The target was the ribonuclease P protein component from Deinococcaceae: MTDRHQPSSPSRTRKRSAGLASLTGEREFRQVRKGKTVRTPYFTVRAVHYRPKHREPYRPMTIVGIVVSKKTLKSAVDRNRVRRRVREALRLLELPPCRAMVLPNPAVLSVDFAELQAQLKRAFDKAAP

The starting binder was a 122-residue nanobody: AVQLQASGGGFVQPGGSLRLSCAASGFTGSILFMGWFRQAPGKEREFVSYIDVDDGTTYYEDSVKGRFTISRDNSKNTVYLQMNSLRAEDTATYYCAAIVDDDDDYGQRIYWGQGTQVTVSS

Structure prediction before any mutation:
């Protein structure tokens, strides 16, 4: 009857989510492009399972590529602003293990930062297997 | 040629109502979302509302929730924004937007219509 009643819910709010790494390599982009897709007016997320190749993972990872093309935003300054904004929003989130792409659009520049974070969290939770 | 034709703006007193409409034509890709953004003088364009054209899910910026309603025509690429209980701070140029799946797999592309002015003043 001692202290058995506490789920360690993230009530501490301290960031302990696994490392956020960048998606690289043309092959991995191709695999992620075919993953589960979640669309919002600010961005699209595509995600697949995080799977280590040849040994069991000892550390879950969220591996994300942020894809902003000239067709989406013609200004290089704006493309960099979008990438930075999305990257900063992701770094503060607890995300599920996955390999993912985020494909943002110009609405990301006008949306409130807290709203952007909430939408990213929700989208990753839905897209991750 | 891709076009978004917005209409319905005007001058109205606080507490009044307006209904905006936007018709999309010329799109060869799939439209994913349609919606409205607004830009007040000296401010950046900001999100107001959108609707998922496939399943009808709607989204609203917090300050317009309960006052604005977005809807769509069943058979066409037309959306409406019913704006009730208008306030002075709703004064802006309202832009229709269509968010289209880019066929090259790089992302969504957004198209903008010309704005329609909404002025709320006594």
């Amino acid at each position: 009857m001692t202290d058995r009643h506490q789920p360690s819910s993230p009530s501490r709010t301290r960031k302990r989510s696994a490392g956020l790494a960048s998606l690289t390599g043309e092959r991995e982009f191709r695999q992620v492009r075919k993953g589960k897709t979640v669309r919002t007016p600010y961005f699209t997320v595509r995600a697949v399972h995080y799977r280590p190749k040849h040994r069991e993972p000892y550390r879950p990872m969220t591996i994300v590529g942020i894809v902003v093309s000239k067709k989406t935003l013609k200004s290089a300054v704006d493309r960099n602003r979008v990438r930075r904004r999305v990257r900063e929003a992701l770094r503060l989130l607890e995300l599920p293990p996955c390999r993912a792409m985020v494909l943002p659009n110009p609405a990301v520049l006008s949306v409130d930062f807290a709203e952007l974070q909430a939408q990213l969290k929700r989208a990753f939770d839905k897209a991750a297997p | 040629a891709v076009q978004l034709q917005a209409s319905g703006g005007g001058f109205v007193q606080p507490g009044g109502s307006l209904r905006l409409s936007c018709a999309a034509s010329g799109f060869t890709g799939s439209i994913l979302f349609m919606g409205w953004f607004r830009q007040a003088p000296g401010k950046e364009r900001e999100f107001v509302s959108y609707i998922d054209v496939d399943d009808g899910t709607t989204y609203y910026e917090d300050s317009v929730k309960g006052r604005f309603t977005i809807s769509r025509d069943n058979s066409k690429n037309t959306v409406y924004l019913q704006m009730n209980s208008l306030r002075a701070e709703d004064t802006a140029t309202y832009y229709c937007a269509a968010i289209v799946d880019d066929d090259d797999d790089y992302g969504q592309r957004i198209y903008w219509g010309q704005g329609t002015q909404v002025t709320v003043s006594s």

The site centered on a target strand and loop running from Arg39 to Thr44, flanked by Arg33, the Val67 to Lys71 segment and Asn105 to Ala107. The binder's Phe33, Phe47 and Tyr50 gathered around target Pro41 and Tyr42, while its CDR3 loop reached the flanking residues. All structures and binding outcomes described here were computational predictions, and none came from an assay. Residues are numbered sequentially along each chain, not by an antibody scheme, and "the template" means the best design at each stage.

## Mutant 1

Binder Tyr59, a CDR2 residue that only grazed target Gln119, was mutated to Phe. The predicted change in binding was negligible, and the starting design remained the template.

Phe59 rested against target Pro41, and binder Asp102 gained a salt bridge to target Lys71. The Tyr hydroxyl appeared dispensable when the ring was kept.

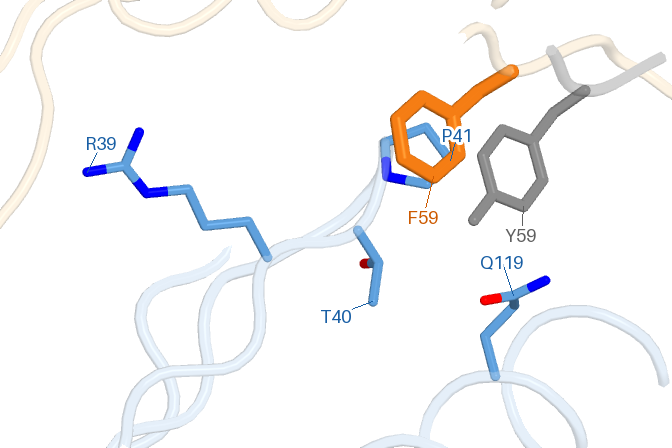
Tyr59 to Phe, with the old side chain in gray, the new one in orange, and target Arg39, Thr40, Pro41 and Gln119 in blue. Each close-up shows one of several predicted models, with close polar atoms joined by dashes; only those that persist from model to model count as bonds in the text.

## Mutant 2

The binder received Leu32 to Tyr in CDR1 and Tyr106 to Gly in CDR3. Leu32 had lain against target Arg39, and Tyr106 against target Val67 and Ser69. The pair was predicted to strengthen binding greatly, and this mutant became the template.

Tyr32 kept the Arg39 contact, and the Gly106 backbone hydrogen-bonded to target Arg46. Binder Tyr59 now met target Tyr42, while binder Gln108 packed against target Phe43 and bonded to its backbone. Glycine may have let CDR3 settle closer, although neither mutation was tested alone.

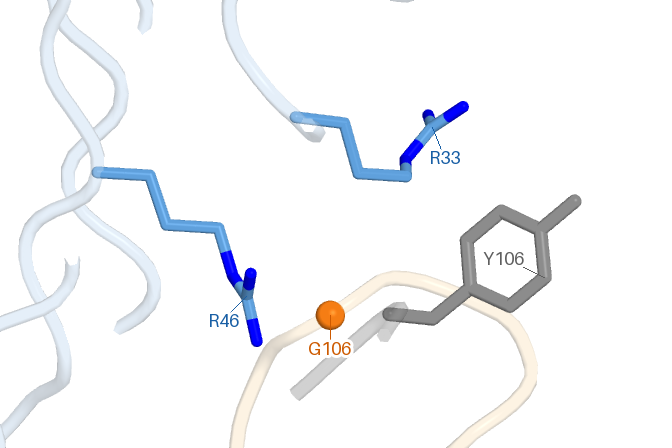
Tyr106 to Gly near target Arg33 and Arg46, with the old binder superimposed on the new pose.

## Mutant 3

Binder Arg109, which had no stable target contact in the template, was mutated to Tyr. Predicted affinity after this CDR3 mutation was sharply reduced, and the template was kept.

Tyr109 lay against target Lys71, which also formed a salt bridge with binder Asp102, while binder Gln108 lost its bond to the backbone of target Phe43. These mixed changes did not explain so large a decline.

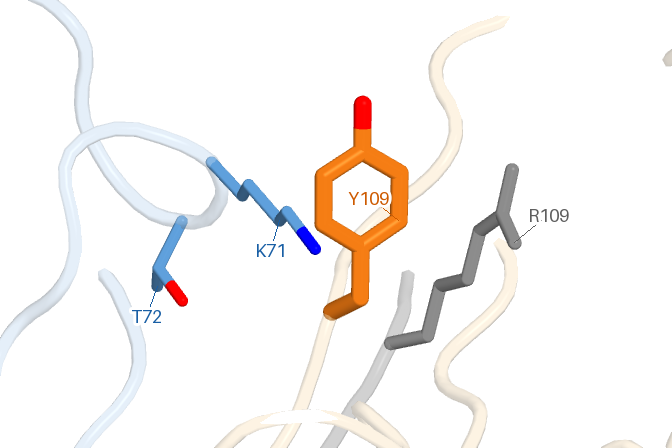
Arg109 to Tyr beside target Lys71 and Thr72.

## Mutant 4

Tyr50 to Trp was combined with Asp105 to Gly. Binder Tyr50 had packed against target Pro41, and the backbone of binder Asp105 had hydrogen-bonded to target Arg33. The computed affinity fell far short of the template's, and neither mutation was retained.

Trp50 stayed on Pro41 and bonded to its backbone, but Gly105 only brushed target Arg33, Met101 and Leu103. Binder Gln108 again lost its bond to target Phe43. Either the bulkier ring or a looser CDR3 could have been responsible.

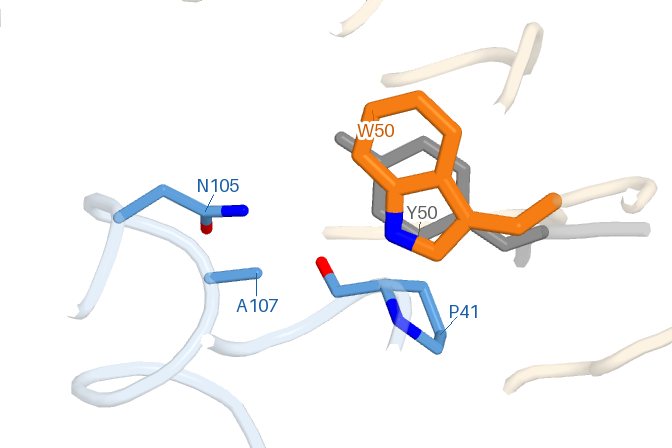
Tyr50 to Trp with target Pro41, Asn105 and Ala107.

## Mutant 5

Binder Gln108 was mutated to His. The glutamine had hydrogen-bonded to target Thr44 and Asn105 and to the backbone of target Thr40 and Phe43, also packing against the latter. The modelled effect on binding was a large decrease, so the template stood.

The mutant could not be placed reliably on the target. A rigid imidazole probably could not reproduce the hydrogen-bond geometry of an amide.

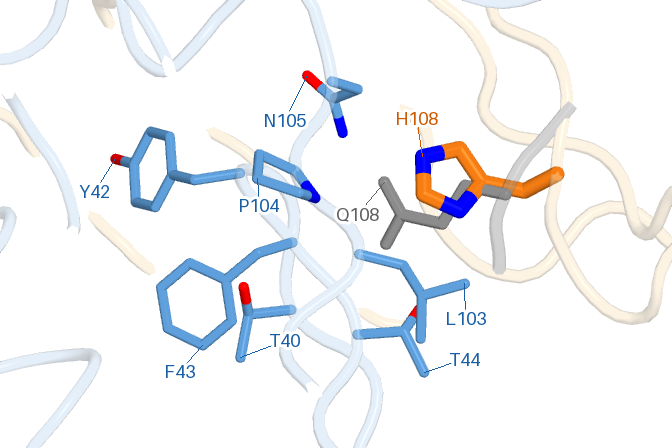
Gln108 to His among target Thr40, Phe43, Thr44 and Asn105.

## Mutant 6

This mutant carried Tyr59 to Leu and Asp101 to Gly. Binder Tyr59 had contacted target Pro41 and Tyr42, and binder Asp101 had formed a salt bridge with target Arg39. The mutations were predicted to weaken binding severely and were dropped.

Leu59 kept both contacts, whereas Gly101 had no lasting partner and Arg39 hydrogen-bonded to binder Tyr32. Binder Gln108 lost its bond to target Asn105, and binder Glu44 lost both a salt bridge to target Arg81 and a like-charge approach to target Asp78. These scattered changes suggested a shifted pose, attributable to neither mutation individually.

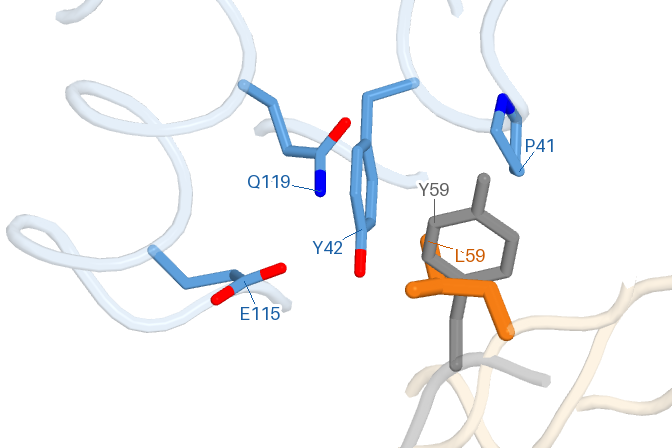
Tyr59 to Leu with target Pro41, Tyr42, Glu115 and Gln119.

## Mutant 7

Binder Phe33, which lay across target Arg39, Thr40 and Pro41, was mutated to Tyr. Expected affinity after this CDR1 mutation was essentially unchanged, and the template kept Phe.

Tyr33 preserved the packing and added a hydrogen bond to the Arg39 backbone. That bond may only have repaid the cost of removing water from the hydroxyl.

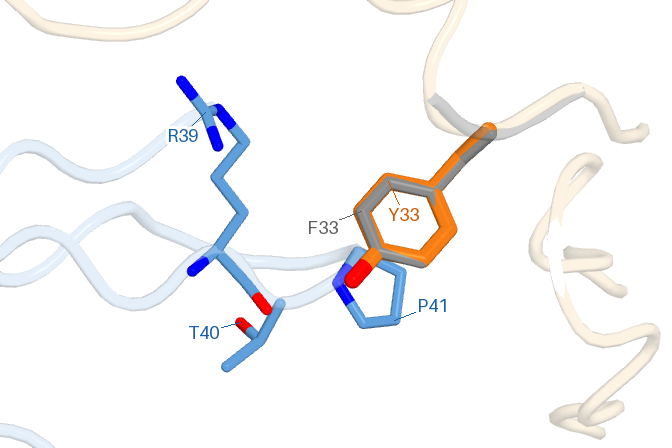
Phe33 to Tyr beside target Arg39, Thr40 and Pro41.

## Mutant 8

Phe33 to Ile was paired with Gln108 to Glu. Binder Phe33 had covered target Arg39 to Pro41, and binder Gln108 had bonded to target Thr40, Phe43, Thr44 and Asn105. The predicted affinity trailed the template's by a wide margin, and the pair was discarded.

No dependable pose emerged. Ile lacks a flat aromatic face, and charged Glu cannot donate hydrogen bonds to backbone carbonyls, so either could have disrupted the interface.

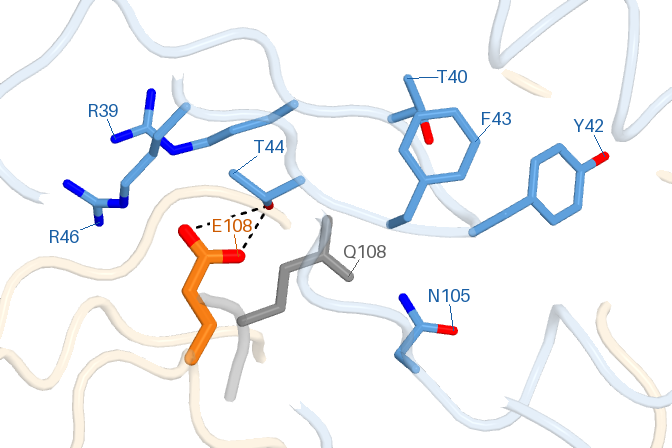
Gln108 to Glu among target Arg39, Thr40, Phe43, Thr44 and Asn105.

## Mutant 9

The binder mutations were Tyr59 to Gln and Ile110 to Tyr. Tyr59 had rested on target Pro41 and Tyr42, and Ile110, in CDR3, on target Asn105 and Pro106. The computed change in binding was a steep decrease, leaving the template in place.

The bound arrangement was too uncertain to assign contacts. Lost ring packing at binder position 59 and crowding at position 110 were both plausible causes.

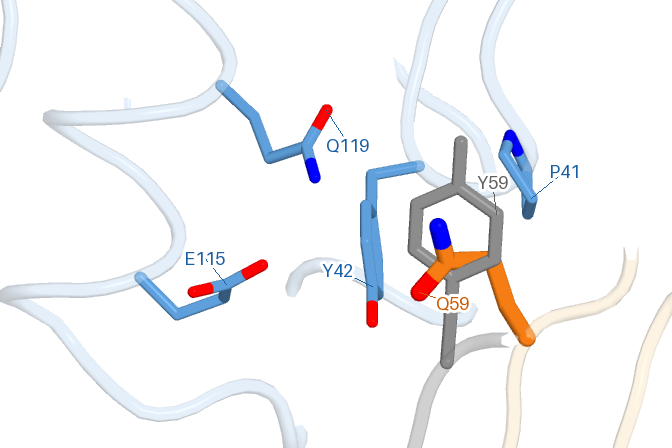
Tyr59 to Gln with target Pro41, Tyr42, Glu115 and Gln119.

## Mutant 10

Binder Gln108 was mutated to Gly, removing the side chain that linked target Thr40, Phe43, Thr44 and Asn105. This was predicted to weaken binding greatly, and the template was retained.

Gly108 made only glancing contact with target Thr72. Binder Asp104 lost a salt bridge to target Lys71 and binder Ile110 left target Asn105, although binder Tyr32 gained a hydrogen bond to target Arg39. The amide therefore seemed to anchor the surrounding loop.

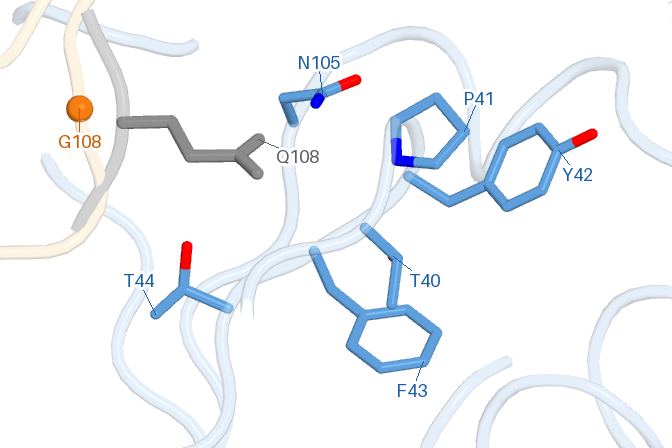
Gln108 to Gly among target Thr40, Phe43, Thr44 and Asn105.

## Mutant 11

The binder's CDR3 received Asp101 to Pro, Asp105 to Tyr and Arg109 to Tyr. Asp101 had paired with target Arg39, the Asp105 backbone had bonded to target Arg33, and Arg109 had lacked a consistent partner. Predicted affinity improved, and this mutant became the template.

Pro101 made no stable contact, Tyr105 packed against target Ser69, and Tyr109 met target Lys71, which gained a salt bridge to binder Asp102. Binder Gln108 lost its contacts with target Phe43 and Asn105, suggesting that these were dispensable. Since Arg109 to Tyr had been harmful alone, its effect apparently depended on the rest of the loop, perhaps on stiffening by proline.

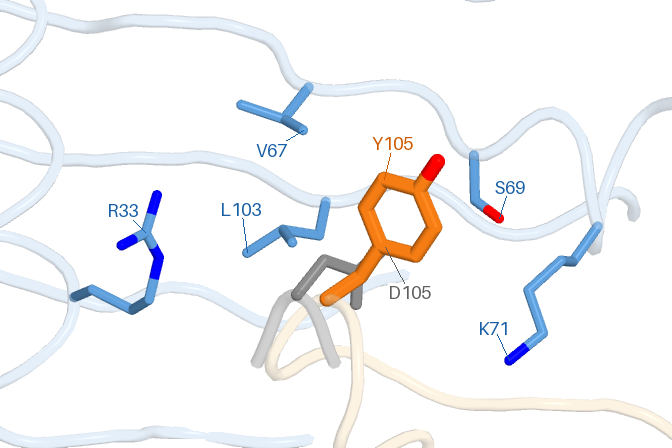
Asp105 to Tyr with target Arg33, Val67, Ser69, Lys71 and Leu103.

## Mutant 12

Gly106 to Asp was combined with Gln108 to Asn. The backbone of binder Gly106 had bonded to target Arg46, and binder Gln108 to target Thr44 and the Thr40 backbone. The modelled affinity roughly equaled that of the template, which was kept.

Asp106 preserved the Arg46 bond and added packing and a salt bridge with target Arg33. Asn108 bonded to target Arg39 and Thr44 and, through its backbone, to target Thr72, while binder Ile110 lost contact with target Asn105. The shorter amide may have sufficed, or the salt bridge may have offset its cost.

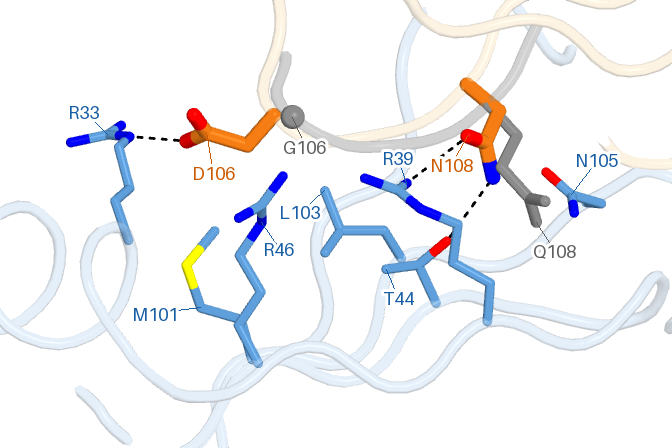
Gln108 to Asn and Gly106 to Asp with target Arg33, Arg39, Thr44 and Arg46.

## Mutant 13

The binder received Phe33 to Arg, Tyr50 to Phe and Tyr59 to Asn. Each original ring had touched target Pro41, with Phe33 also on target Arg39 and Thr40, and Tyr59 on target Tyr42. The predicted result was a large decrease in binding, and none was carried forward.

No reliable complex was obtained. The aromatic cluster around Pro41 had probably been dismantled, and the new arginine may have repelled target Arg39, but the effects were not separated.

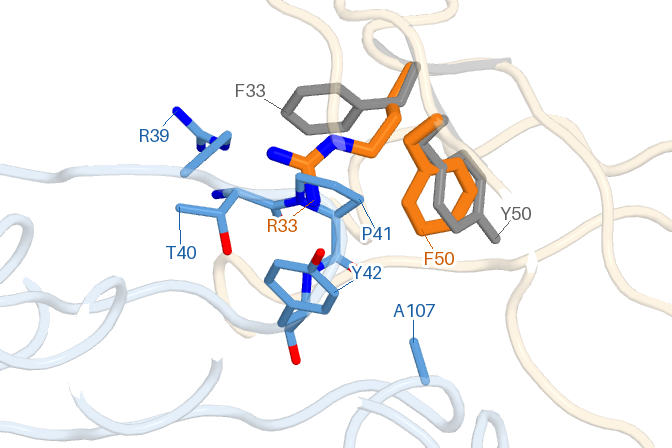
Phe33 to Arg and Tyr50 to Phe, superimposed on the earlier design's pose, near target Arg39, Thr40, Pro41, Tyr42 and Ala107.

## Mutant 14

Binder Tyr32, which leaned on target Arg39, was mutated to Ile. The mutation was predicted to strengthen binding and entered the template.

Ile32 still packed against Arg39, which gained a hydrogen bond to the backbone of binder Gly107. The more compact side chain may have left the arginine room to engage CDR3.

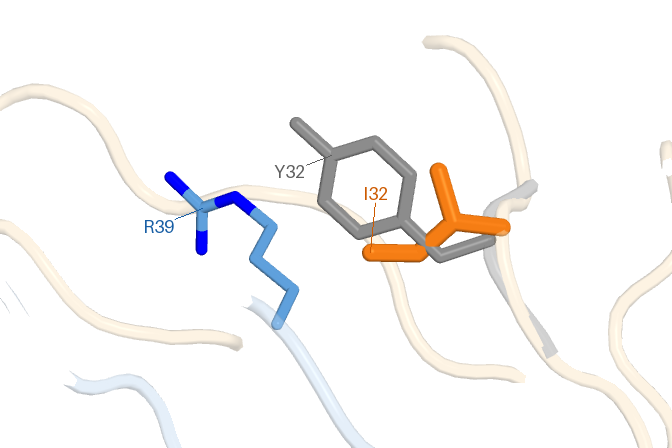
Tyr32 to Ile beside target Arg39.

## Mutant 15

Tyr105 to Asp and Tyr109 to Arg restored two of the binder's starting residues. In the current template, Tyr105 had packed against target Ser69 and Leu103, bonded to the backbone of target Val67 and Ser69, and used its own backbone to hold target Arg33. Tyr109 had lain on target Lys71. Computed affinity after the reversions was about the same, and the template kept both tyrosines.

Asp105 retained only the Arg33 bond, and Arg109 had no persistent contact. Despite their contacts, the tyrosines together apparently added little. This pointed indirectly to binder Pro101 as a source of the gain in mutant 11.

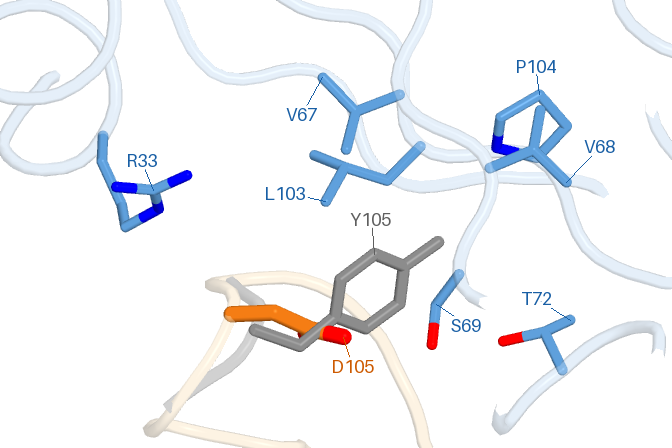
Tyr105 to Asp with target Arg33, Val67, Ser69 and Leu103.

## Mutant 16

Binder Ile110, seated against target Asn105 and Pro106, was mutated to Phe. The predicted affinity trailed that of the template, so Ile was retained.

Phe110 touched the same residues, and the contacts alone did not explain the loss. A poorer fit for large rings would also be consistent with mutant 9, which carried Tyr here.

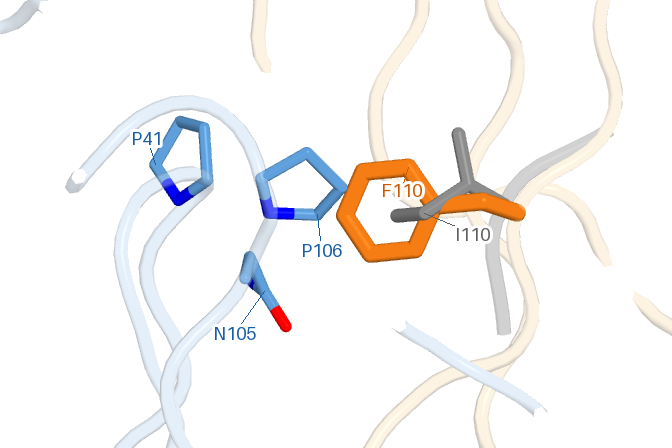
Ile110 to Phe with target Pro41, Asn105 and Pro106.

## Resulting design

Mutant 14 was the best design overall: AVQLQASGGGFVQPGGSLRLSCAASGFTGSIIFMGWFRQAPGKEREFVSYIDVDDGTTYYEDSVKGRFTISRDNSKNTVYLQMNSLRAEDTATYYCAAIVPDDDYGGQYIYWGQGTQVTVSS

It differed from the starting binder by Leu32 to Ile, Asp101 to Pro, Asp105 to Tyr, Tyr106 to Gly and Arg109 to Tyr. Its predicted binding was far stronger, and its interface was modelled with confidence.

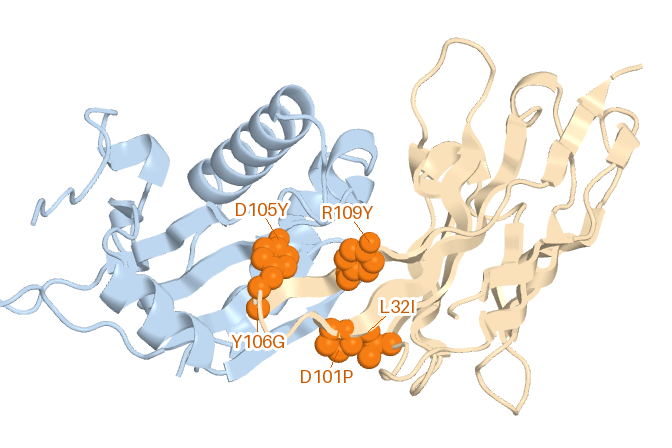
The whole final complex, with the target in pale blue, the binder in pale orange and side chains that differ from the start as orange spheres.

## What the target wanted from a binder

The predictions favored aromatic rings at binder positions 33, 50 and 59, clustered around target Pro41. Phe and Tyr served about equally at 33 and 59, while Tyr50 was never changed alone. Against target Arg39, Ile was preferred to Tyr at binder position 32.

In the binder's CDR3, they favored an amide at 108 to hydrogen-bond with the target's Arg39 to Thr44 segment: Gln, or Asn when accompanied by Asp106. Ile suited position 110, against target Asn105 and Pro106. Binder Pro101 and Gly106 arrived in favorable combinations and may have shaped a loop whose backbone bonded to target Arg33, Arg39 and Arg46.

The predictions argued against His or Gly at binder position 108, large rings at 110, Tyr109 without the accompanying loop mutations, and combinations that stripped rings from around target Pro41. Added contacts alone were a poor guide to predicted affinity.